The target is the CARD domain-containing protein from Oryzias melastigma, and the sequence used here may be one domain of it.

Target sequence: FSAQNLREIRPKFIENVSDPTLKKLLLKLRQCEVITSNEEEKVRAPELKSERARILFDTVKNKGEKASSILMKSLQEEDEFCFDNLMLGIDQ

The binder is a nanobody, and residues are numbered sequentially along each chain shown.

Starting nanobody: QVQLVESGGGLVQAGGSLRLSCAASRRLSDNFVVAWFRQAPGKEREFVAKIKWSDGSTTYGDSVKGRFTISRDKGKNTVYLQMDSLKPEDTAVYYCAALERSYSSDILRSSFYWGQGTQVTVSS

Co-folded model of the target and the binder:
């Protein structure tokens, strides 16, 4: 899973991930201890879904490849349609 | 590694039909999704249709819904795009693509494979 793929995925994730999916991702990432409760609060604070998605993605990306893989695995499990579209470069 | 070879393109009159094929060089596993994209001169690449290799579930782009049908034949390792009610706006190079979604030592890996494309030209 290359750094080039993460750069291409980022804008589409921010724009296209649904709010219900974001909530499920936060729950999974807290359960796996990928993010701390402090980080979860920062993700939840903005009013805009796109800002919450941005903060979540960047928080996890900055923690490295394993954390990013857990995020993407969690997305695949919770919203396979969104995951496949992101990976194929499809706007939905 | 997977090689994808598209075929079946050509010239057709508006209202006509074509069937595109995308043959894979090896047996695809259930963790593949196969898609068709198209690109007309001077335009961005557009999603056409995708099919999940495992269960055959499909998704279509808005511009082709109801006119195009994607299908697959696991035995022939081939994906098809049946294009009906063709319009001049469907003129493009059509590309087959495959996404392999796999894991290696708990790290999610994904690989893309692209064909070289097949030209479809719809005359008015």
């Amino acid at each position: 899973f290359s750094a080039q793929n993460l750069r291409e995925i980022r804008p589409k994730f921010i724009e296209n991930v649904s709010d219900p999916t974001l909530k499920k991702l936060l729950l999974k990432l807290r359960q796996c201890e990928v993010i701390t409760s402090n980080e979860e609060e920062k993700v939840r604070a903005p009013e805009l879904k796109s800002e919450r998605a941005r903060i979540l993605f960047d928080t996890v990306k900055n923690k490295g490849e394993k954390a990013s893989s857990i995020l993407m695995k969690s997305l695949q499990e919770e919203d396979e349609f969104c995951f496949d579209n992101l990976m194929l470069g499809i706007d939905q | 590694q997977v090689q994808l070879v598209e075929s079946g393109g050509g010239l057709v009159q508006a209202g006509g039909s074509l069937r595109l094929s995308c043959a894979a060089s090896r047996r695809l596993s259930d963790n593949f999704v196969v898609a068709w994209f198209r690109q007309a001169p001077g335009k961005e690449r557009e999603f056409v249709a995708k099919i999940k290799w495992s269960d055959g579930s499909t998704t279509y782009g808005d511009s082709v819904k109801g006119r195009f049908t994607i299908s697959r034949d696991k035995g022939k390792n081939t994906v098809y795009l049946q294009m009906d009610s063709l319009k001049p706006e469907d003129t493009a190079v059509y590309y087959c693509a495959a996404l392999e979604r796999s894991y290696s030592s708990d790290i999610l890996r994904s690989s893309f494979y692209w064909g070289q494309g097949t030209q479809v030209t719809v005359s008015s």

All structures and effects described here are computed, not measured, and real binding may differ.

The first mutant carries S110Y, in the third complementarity-determining region (CDR3) of the nanobody. In the starting design, Ser110 lies at the edge of the interface and makes only slight contact with the target's Phe83 and Met87. The substitution is expected to hurt binding. The model gives no reliable placement for Tyr110, so its new contacts cannot be read. A likely reason is size: the bulky aromatic ring may not fit where a small serine sat. The starting design remains the working design.

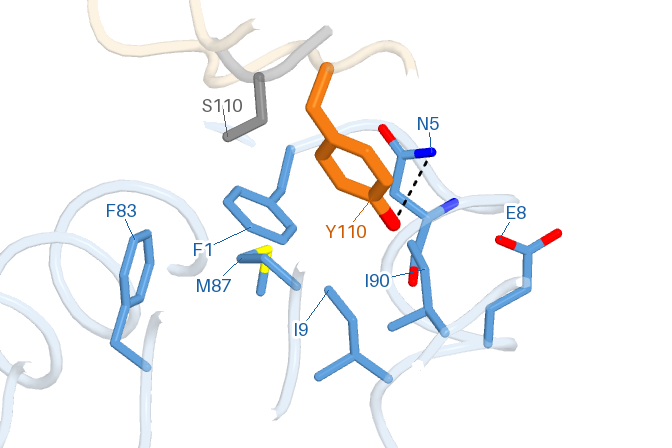
Close-up of S110Y, with the old side chain in gray, the new one in orange and the target's residues, including Phe83, Met87 and Ile90, in blue. Each close-up shows one of several predicted models, with close polar atoms joined by dashes; only those that persist from model to model count as bonds in the text.

The next mutant has R109G, one position earlier in CDR3. Arg109 makes no lasting contact with the target, although it is long and positively charged. By the model, the mutant is more likely to bind, and R109G is carried forward. Gly109 has no steady contact either, and the neighboring Leu108 even loses its packing against the target's Phe83. The contacts therefore do not explain the gain.

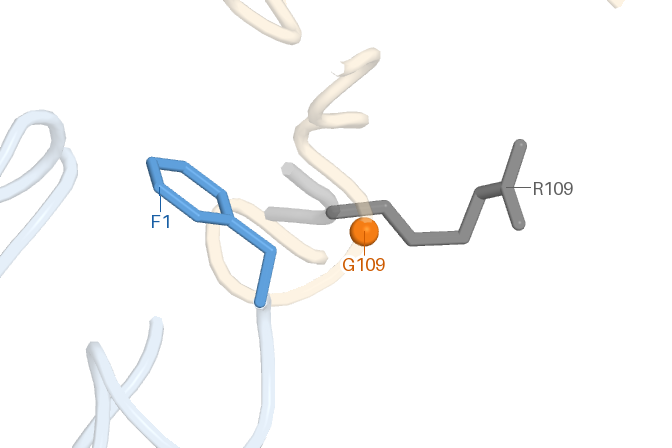
Close-up of R109G, with the target's Phe1 drawn.

R101S is then tried on the working design. Arg101, also in CDR3, forms salt bridges with the target's Glu80 and Asp84 and packs against its Phe83. Predicted affinity decreases greatly, and the substitution is dropped. No trustworthy position emerges for Ser101. Serine is short and uncharged, so the loss probably reflects the missing positive charge opposite two acidic residues.

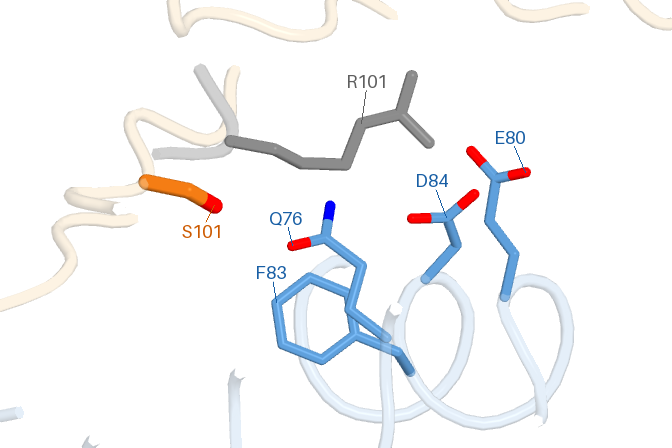
Close-up of R101S, with the target's Gln76, Glu80, Phe83 and Asp84 drawn.

In the fourth mutant, I107M replaces one hydrophobic CDR3 side chain with another. Ile107 packs against Ser69, Met72 and Phe83 of the target. The change is computed to be unfavorable, and Ile107 is kept. Met107 still reaches the target's Met72 but no longer packs against Ser69 or Phe83. Hydrophobic character alone does not seem to be enough here; the shape of isoleucine probably suits this surface better than the longer, more flexible methionine.

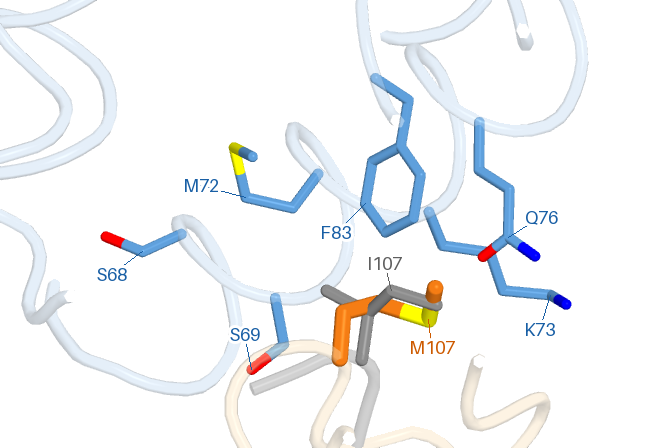
Close-up of I107M, with target residues including Ser69, Met72, Lys73 and Phe83 drawn.

A35L moves the test to CDR1. Ala35 is small and only grazes the target's Leu88. With leucine in its place, the nanobody is expected to be a much weaker binder, so the working design keeps Ala35. The modelled arrangement is too uncertain to assign contacts to Leu35. Since both side chains are nonpolar, the added bulk is the more likely problem.

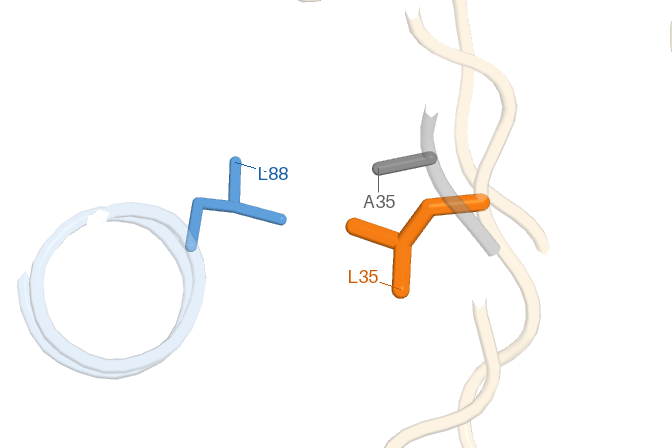
Close-up of A35L, with the target's Leu88 drawn.

S104R returns to CDR3, where Ser104 has a marginal contact with the target's Lys73. The mutant is predicted to bind about as well as the working design, which stays unchanged. Arg104 has the same marginal contact with Lys73, while the nanobody's Tyr103 loses its packing against the target's Gln76. The added positive charge probably finds little to gain beside a lysine.

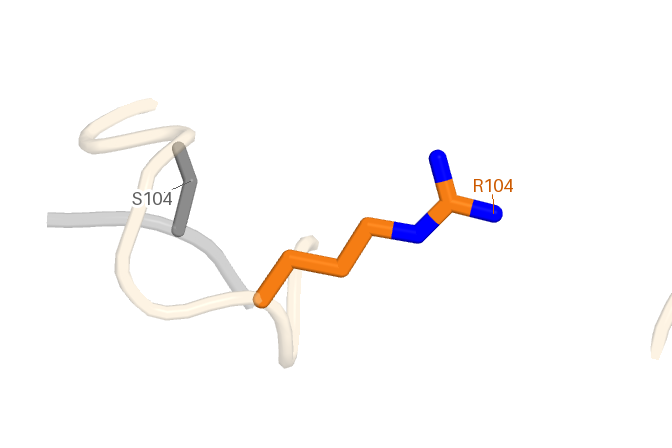
Close-up of S104R, where no target residue is close enough to be drawn.

The seventh mutant carries K50M in CDR2. Lys50 forms a hydrogen bond with the target's Asn85. Replacing it is expected to hurt binding severely, and K50M is not retained. Met50 has no dependable modelled contacts. Methionine is also long, but it lacks lysine's charge and its ability to make this hydrogen bond, which may account for the loss.

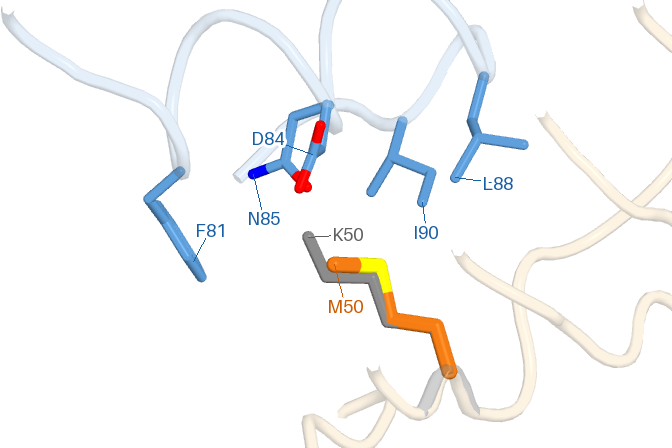
Close-up of K50M, with the mutant laid onto the earlier design's pose and the target's Phe81, Asp84, Asn85, Leu88 and Ile90 drawn.

S110R revisits the edge position in CDR3. Ser110 still touches the target's Phe83 and Met87 only lightly. By the model, this mutant is far less likely to bind, and serine stays in the working design. The position of Arg110 is not resolved with confidence. A long, charged side chain is probably a poor match for the nonpolar side chains of Phe83 and Met87.

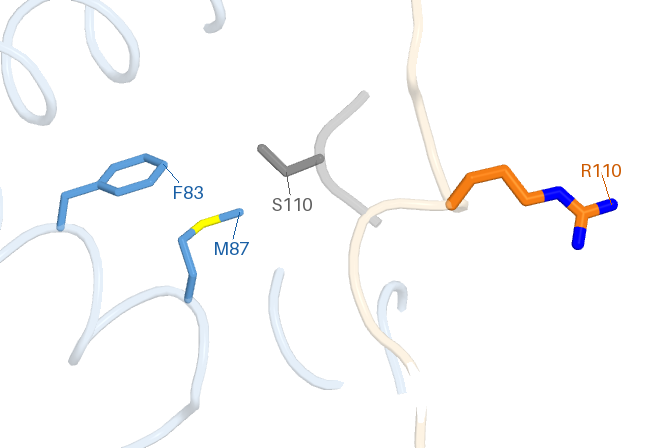
Close-up of S110R, with the mutant laid onto the earlier design's pose and the target's Phe83 and Met87 drawn.

S110V places a compact hydrophobic side chain at the same position, in place of the serine that lightly meets Phe83 and Met87. The substitution is computed to be favorable, and it joins R109G in the working design. Val110 now packs against the target's Phe83. Elsewhere, the nanobody's Leu108 also packs against Phe83, and its Arg101 gains packing against Asp84. Valine probably works because it is nonpolar yet smaller than tyrosine and uncharged, unlike arginine.

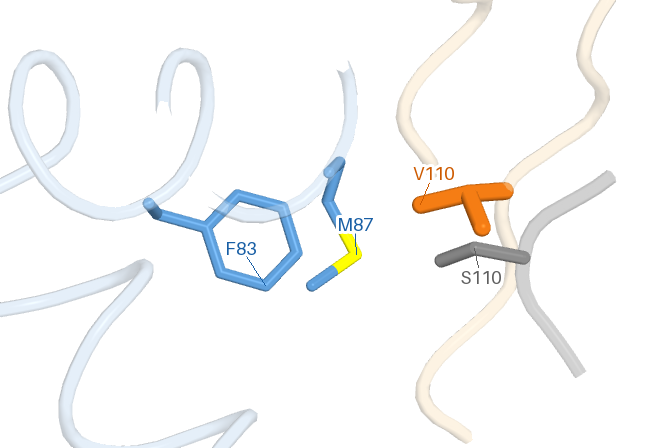
Close-up of S110V, with the target's Phe83 and Met87 drawn.

Next, L99A shortens a CDR3 side chain. Leu99 packs against the target's Asp84, Met87 and Leu88. Predicted affinity falls sharply, and Leu99 is retained. No secure contacts can be assigned to Ala99. Alanine remains nonpolar but is much smaller, so it probably leaves the contact with Met87 and Leu88 poorly filled.

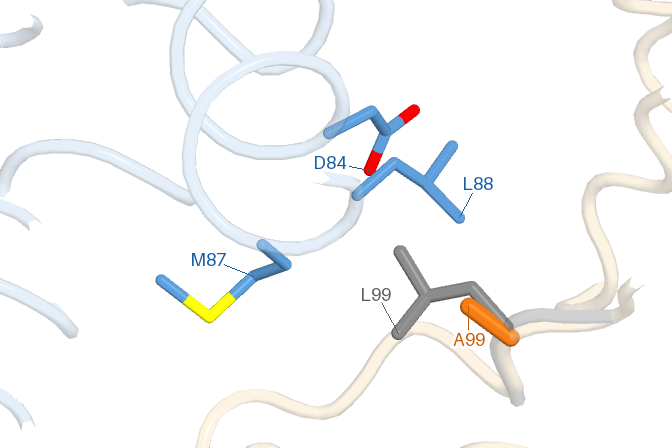
Close-up of L99A, with the mutant laid onto the earlier design's pose and the target's Asp84, Met87 and Leu88 drawn.

F112S changes an aromatic residue near the end of CDR3. Phe112 packs against the target's Leu88 in the working design. The mutant is expected to be a weaker binder, and the phenylalanine is kept. Ser112 still meets Leu88, but the whole nanobody shifts. Lys50 exchanges its hydrogen bond with Asn85 for salt bridges with Glu80 and Asp84, Phe47 moves from Ile90 to Phe81, and Thr59 loses Phe81. Losing a large hydrophobic side chain is the likely cause, though the shift prevents a clean assignment.

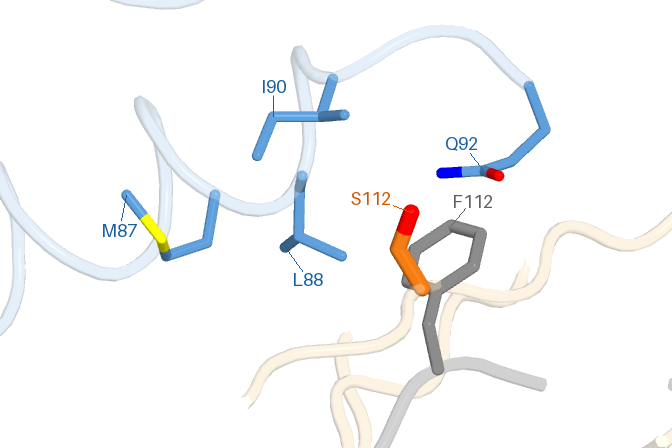
Close-up of F112S, with the target's Met87, Leu88, Ile90 and Gln92 drawn.

R101L tests a hydrophobic side chain where Arg101 forms salt bridges with the target's Glu80 and Asp84 and packs against Asp84. This substitution is computed to be unfavorable, and it is set aside. Leu101 packs against Phe83 but cannot replace the salt bridges. The pose also shifts: Lys50 forms a salt bridge with Asp84, while Phe37 and Phe47 lose their packing against the target's Ile90. The missing charge at position 101 probably outweighs the new hydrophobic contact.

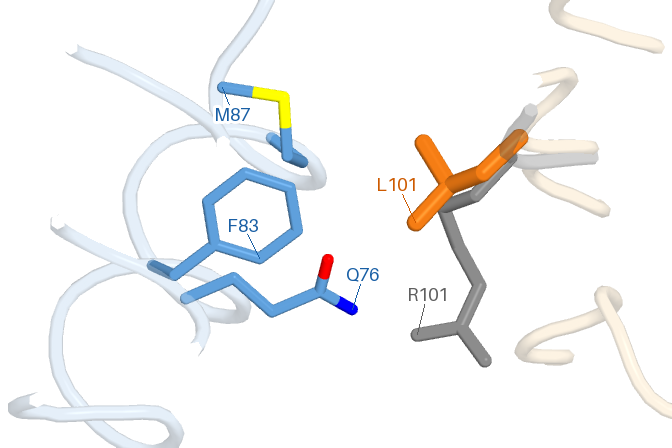
Close-up of R101L, with the old binder laid onto the new pose and the target's Gln76, Phe83 and Met87 drawn.

In L108I, one branched hydrophobic residue replaces another in CDR3. Leu108 packs against the target's Phe1, Met72, Lys73 and Phe83. Predicted affinity is essentially unchanged, and the working design keeps leucine. Ile108 holds on to Phe1 and Lys73 and gains Ser69, but loses Met72 and Phe83. The two side chains are similar in size and polarity, which may be why the exchange is tolerated.

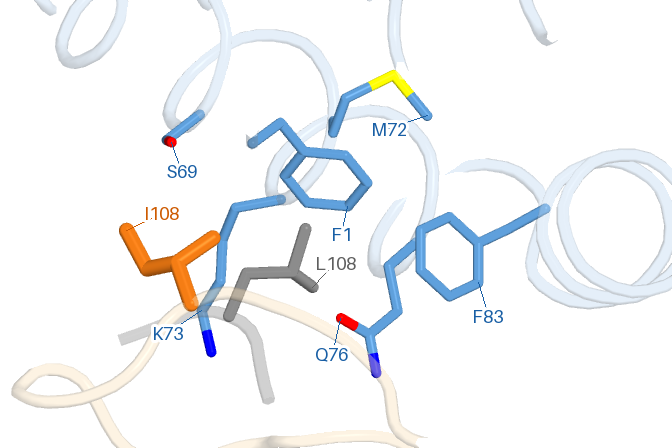
Close-up of L108I, with target residues including Phe1, Ser69, Met72, Lys73 and Phe83 drawn.

R101K keeps a positive charge at position 101, where the arginine bridges to Glu80 and Asp84 and packs against Asp84. The mutant is predicted to be a stronger binder, and R101K is carried forward with R109G and S110V. Lys101 keeps both salt bridges and the packing against Asp84, and adds packing against Phe83. Retaining the charge probably preserves what serine and leucine lose; the extra contact with Phe83 may contribute to the advantage over arginine.

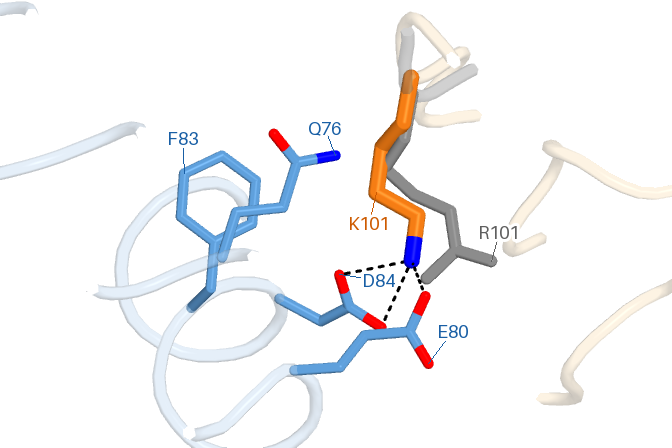
Close-up of R101K, with the target's Gln76, Glu80, Phe83 and Asp84 drawn.

S104L tries a hydrophobic side chain at position 104. Here Ser104 makes a hydrogen bond to the target's Lys73 through its backbone. The model expects no real difference in binding, and serine stays. Leu104 makes the same backbone hydrogen bond. Because that bond does not rely on the side chain, the exchange probably matters little.

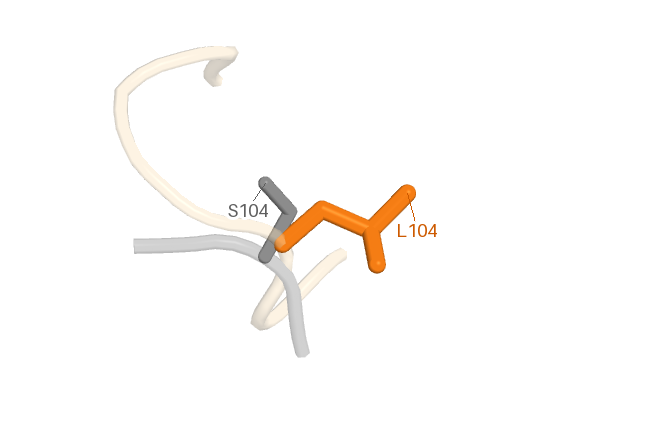
Close-up of S104L, where no target residue is close enough to be drawn.

The last mutant, K50G, removes the side chain of Lys50, which hydrogen-bonds to the target's Asn85 and packs against its Ile90. It is expected to be a far weaker binder, so Lys50 remains. Gly50 has no contacts that can be read reliably. Glycine offers neither lysine's charge nor its reach, and the loss is probably linked to both.

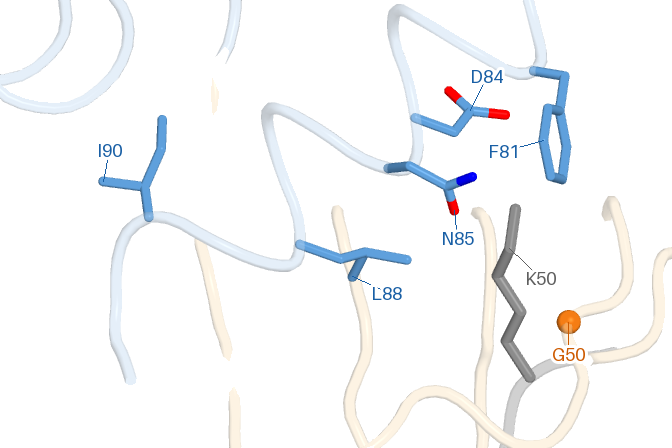
Close-up of K50G, with the target's Phe81, Asp84, Asn85, Leu88 and Ile90 drawn.

The best design overall therefore carries R101K, R109G and S110V. It is predicted to bind far better than the starting nanobody, although its modelled interface is only moderately certain.

Final nanobody: QVQLVESGGGLVQAGGSLRLSCAASRRLSDNFVVAWFRQAPGKEREFVAKIKWSDGSTTYGDSVKGRFTISRDKGKNTVYLQMDSLKPEDTAVYYCAALEKSYSSDILGVSFYWGQGTQVTVSS

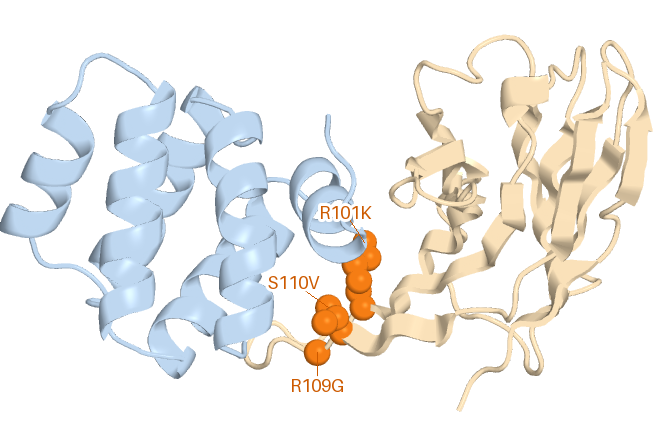
The whole final complex, with the target in pale blue, the binder in pale orange and the side chains that differ from the start shown as orange spheres.

For this target, the predictions favor a nanobody that pairs positive charge with well-fitted hydrophobic contacts. Position 101 calls for a basic side chain facing the target's Glu80 and Asp84: lysine is preferred to arginine, while serine and leucine both lose. Position 50 also favors lysine, near Asn85; neither methionine nor glycine replaces it.

Around the target's Phe83, Met87 and Leu88, the predictions favor leucine at position 99, phenylalanine at 112 and compact valine at 110. At 110, bulky tyrosine and charged arginine are best avoided. Isoleucine is preferred to methionine at 107, whereas leucine and isoleucine appear interchangeable at 108. Position 35 favors a small residue over leucine.

Position 104 tolerates serine, arginine and leucine, consistent with a contact made by the backbone. Glycine is favored over arginine at 109, but for no reason visible in the contacts. Phe37, Phe47, Lys52 and Thr59 of the nanobody also touch the target in the final model; none was varied, so how much each matters remains open.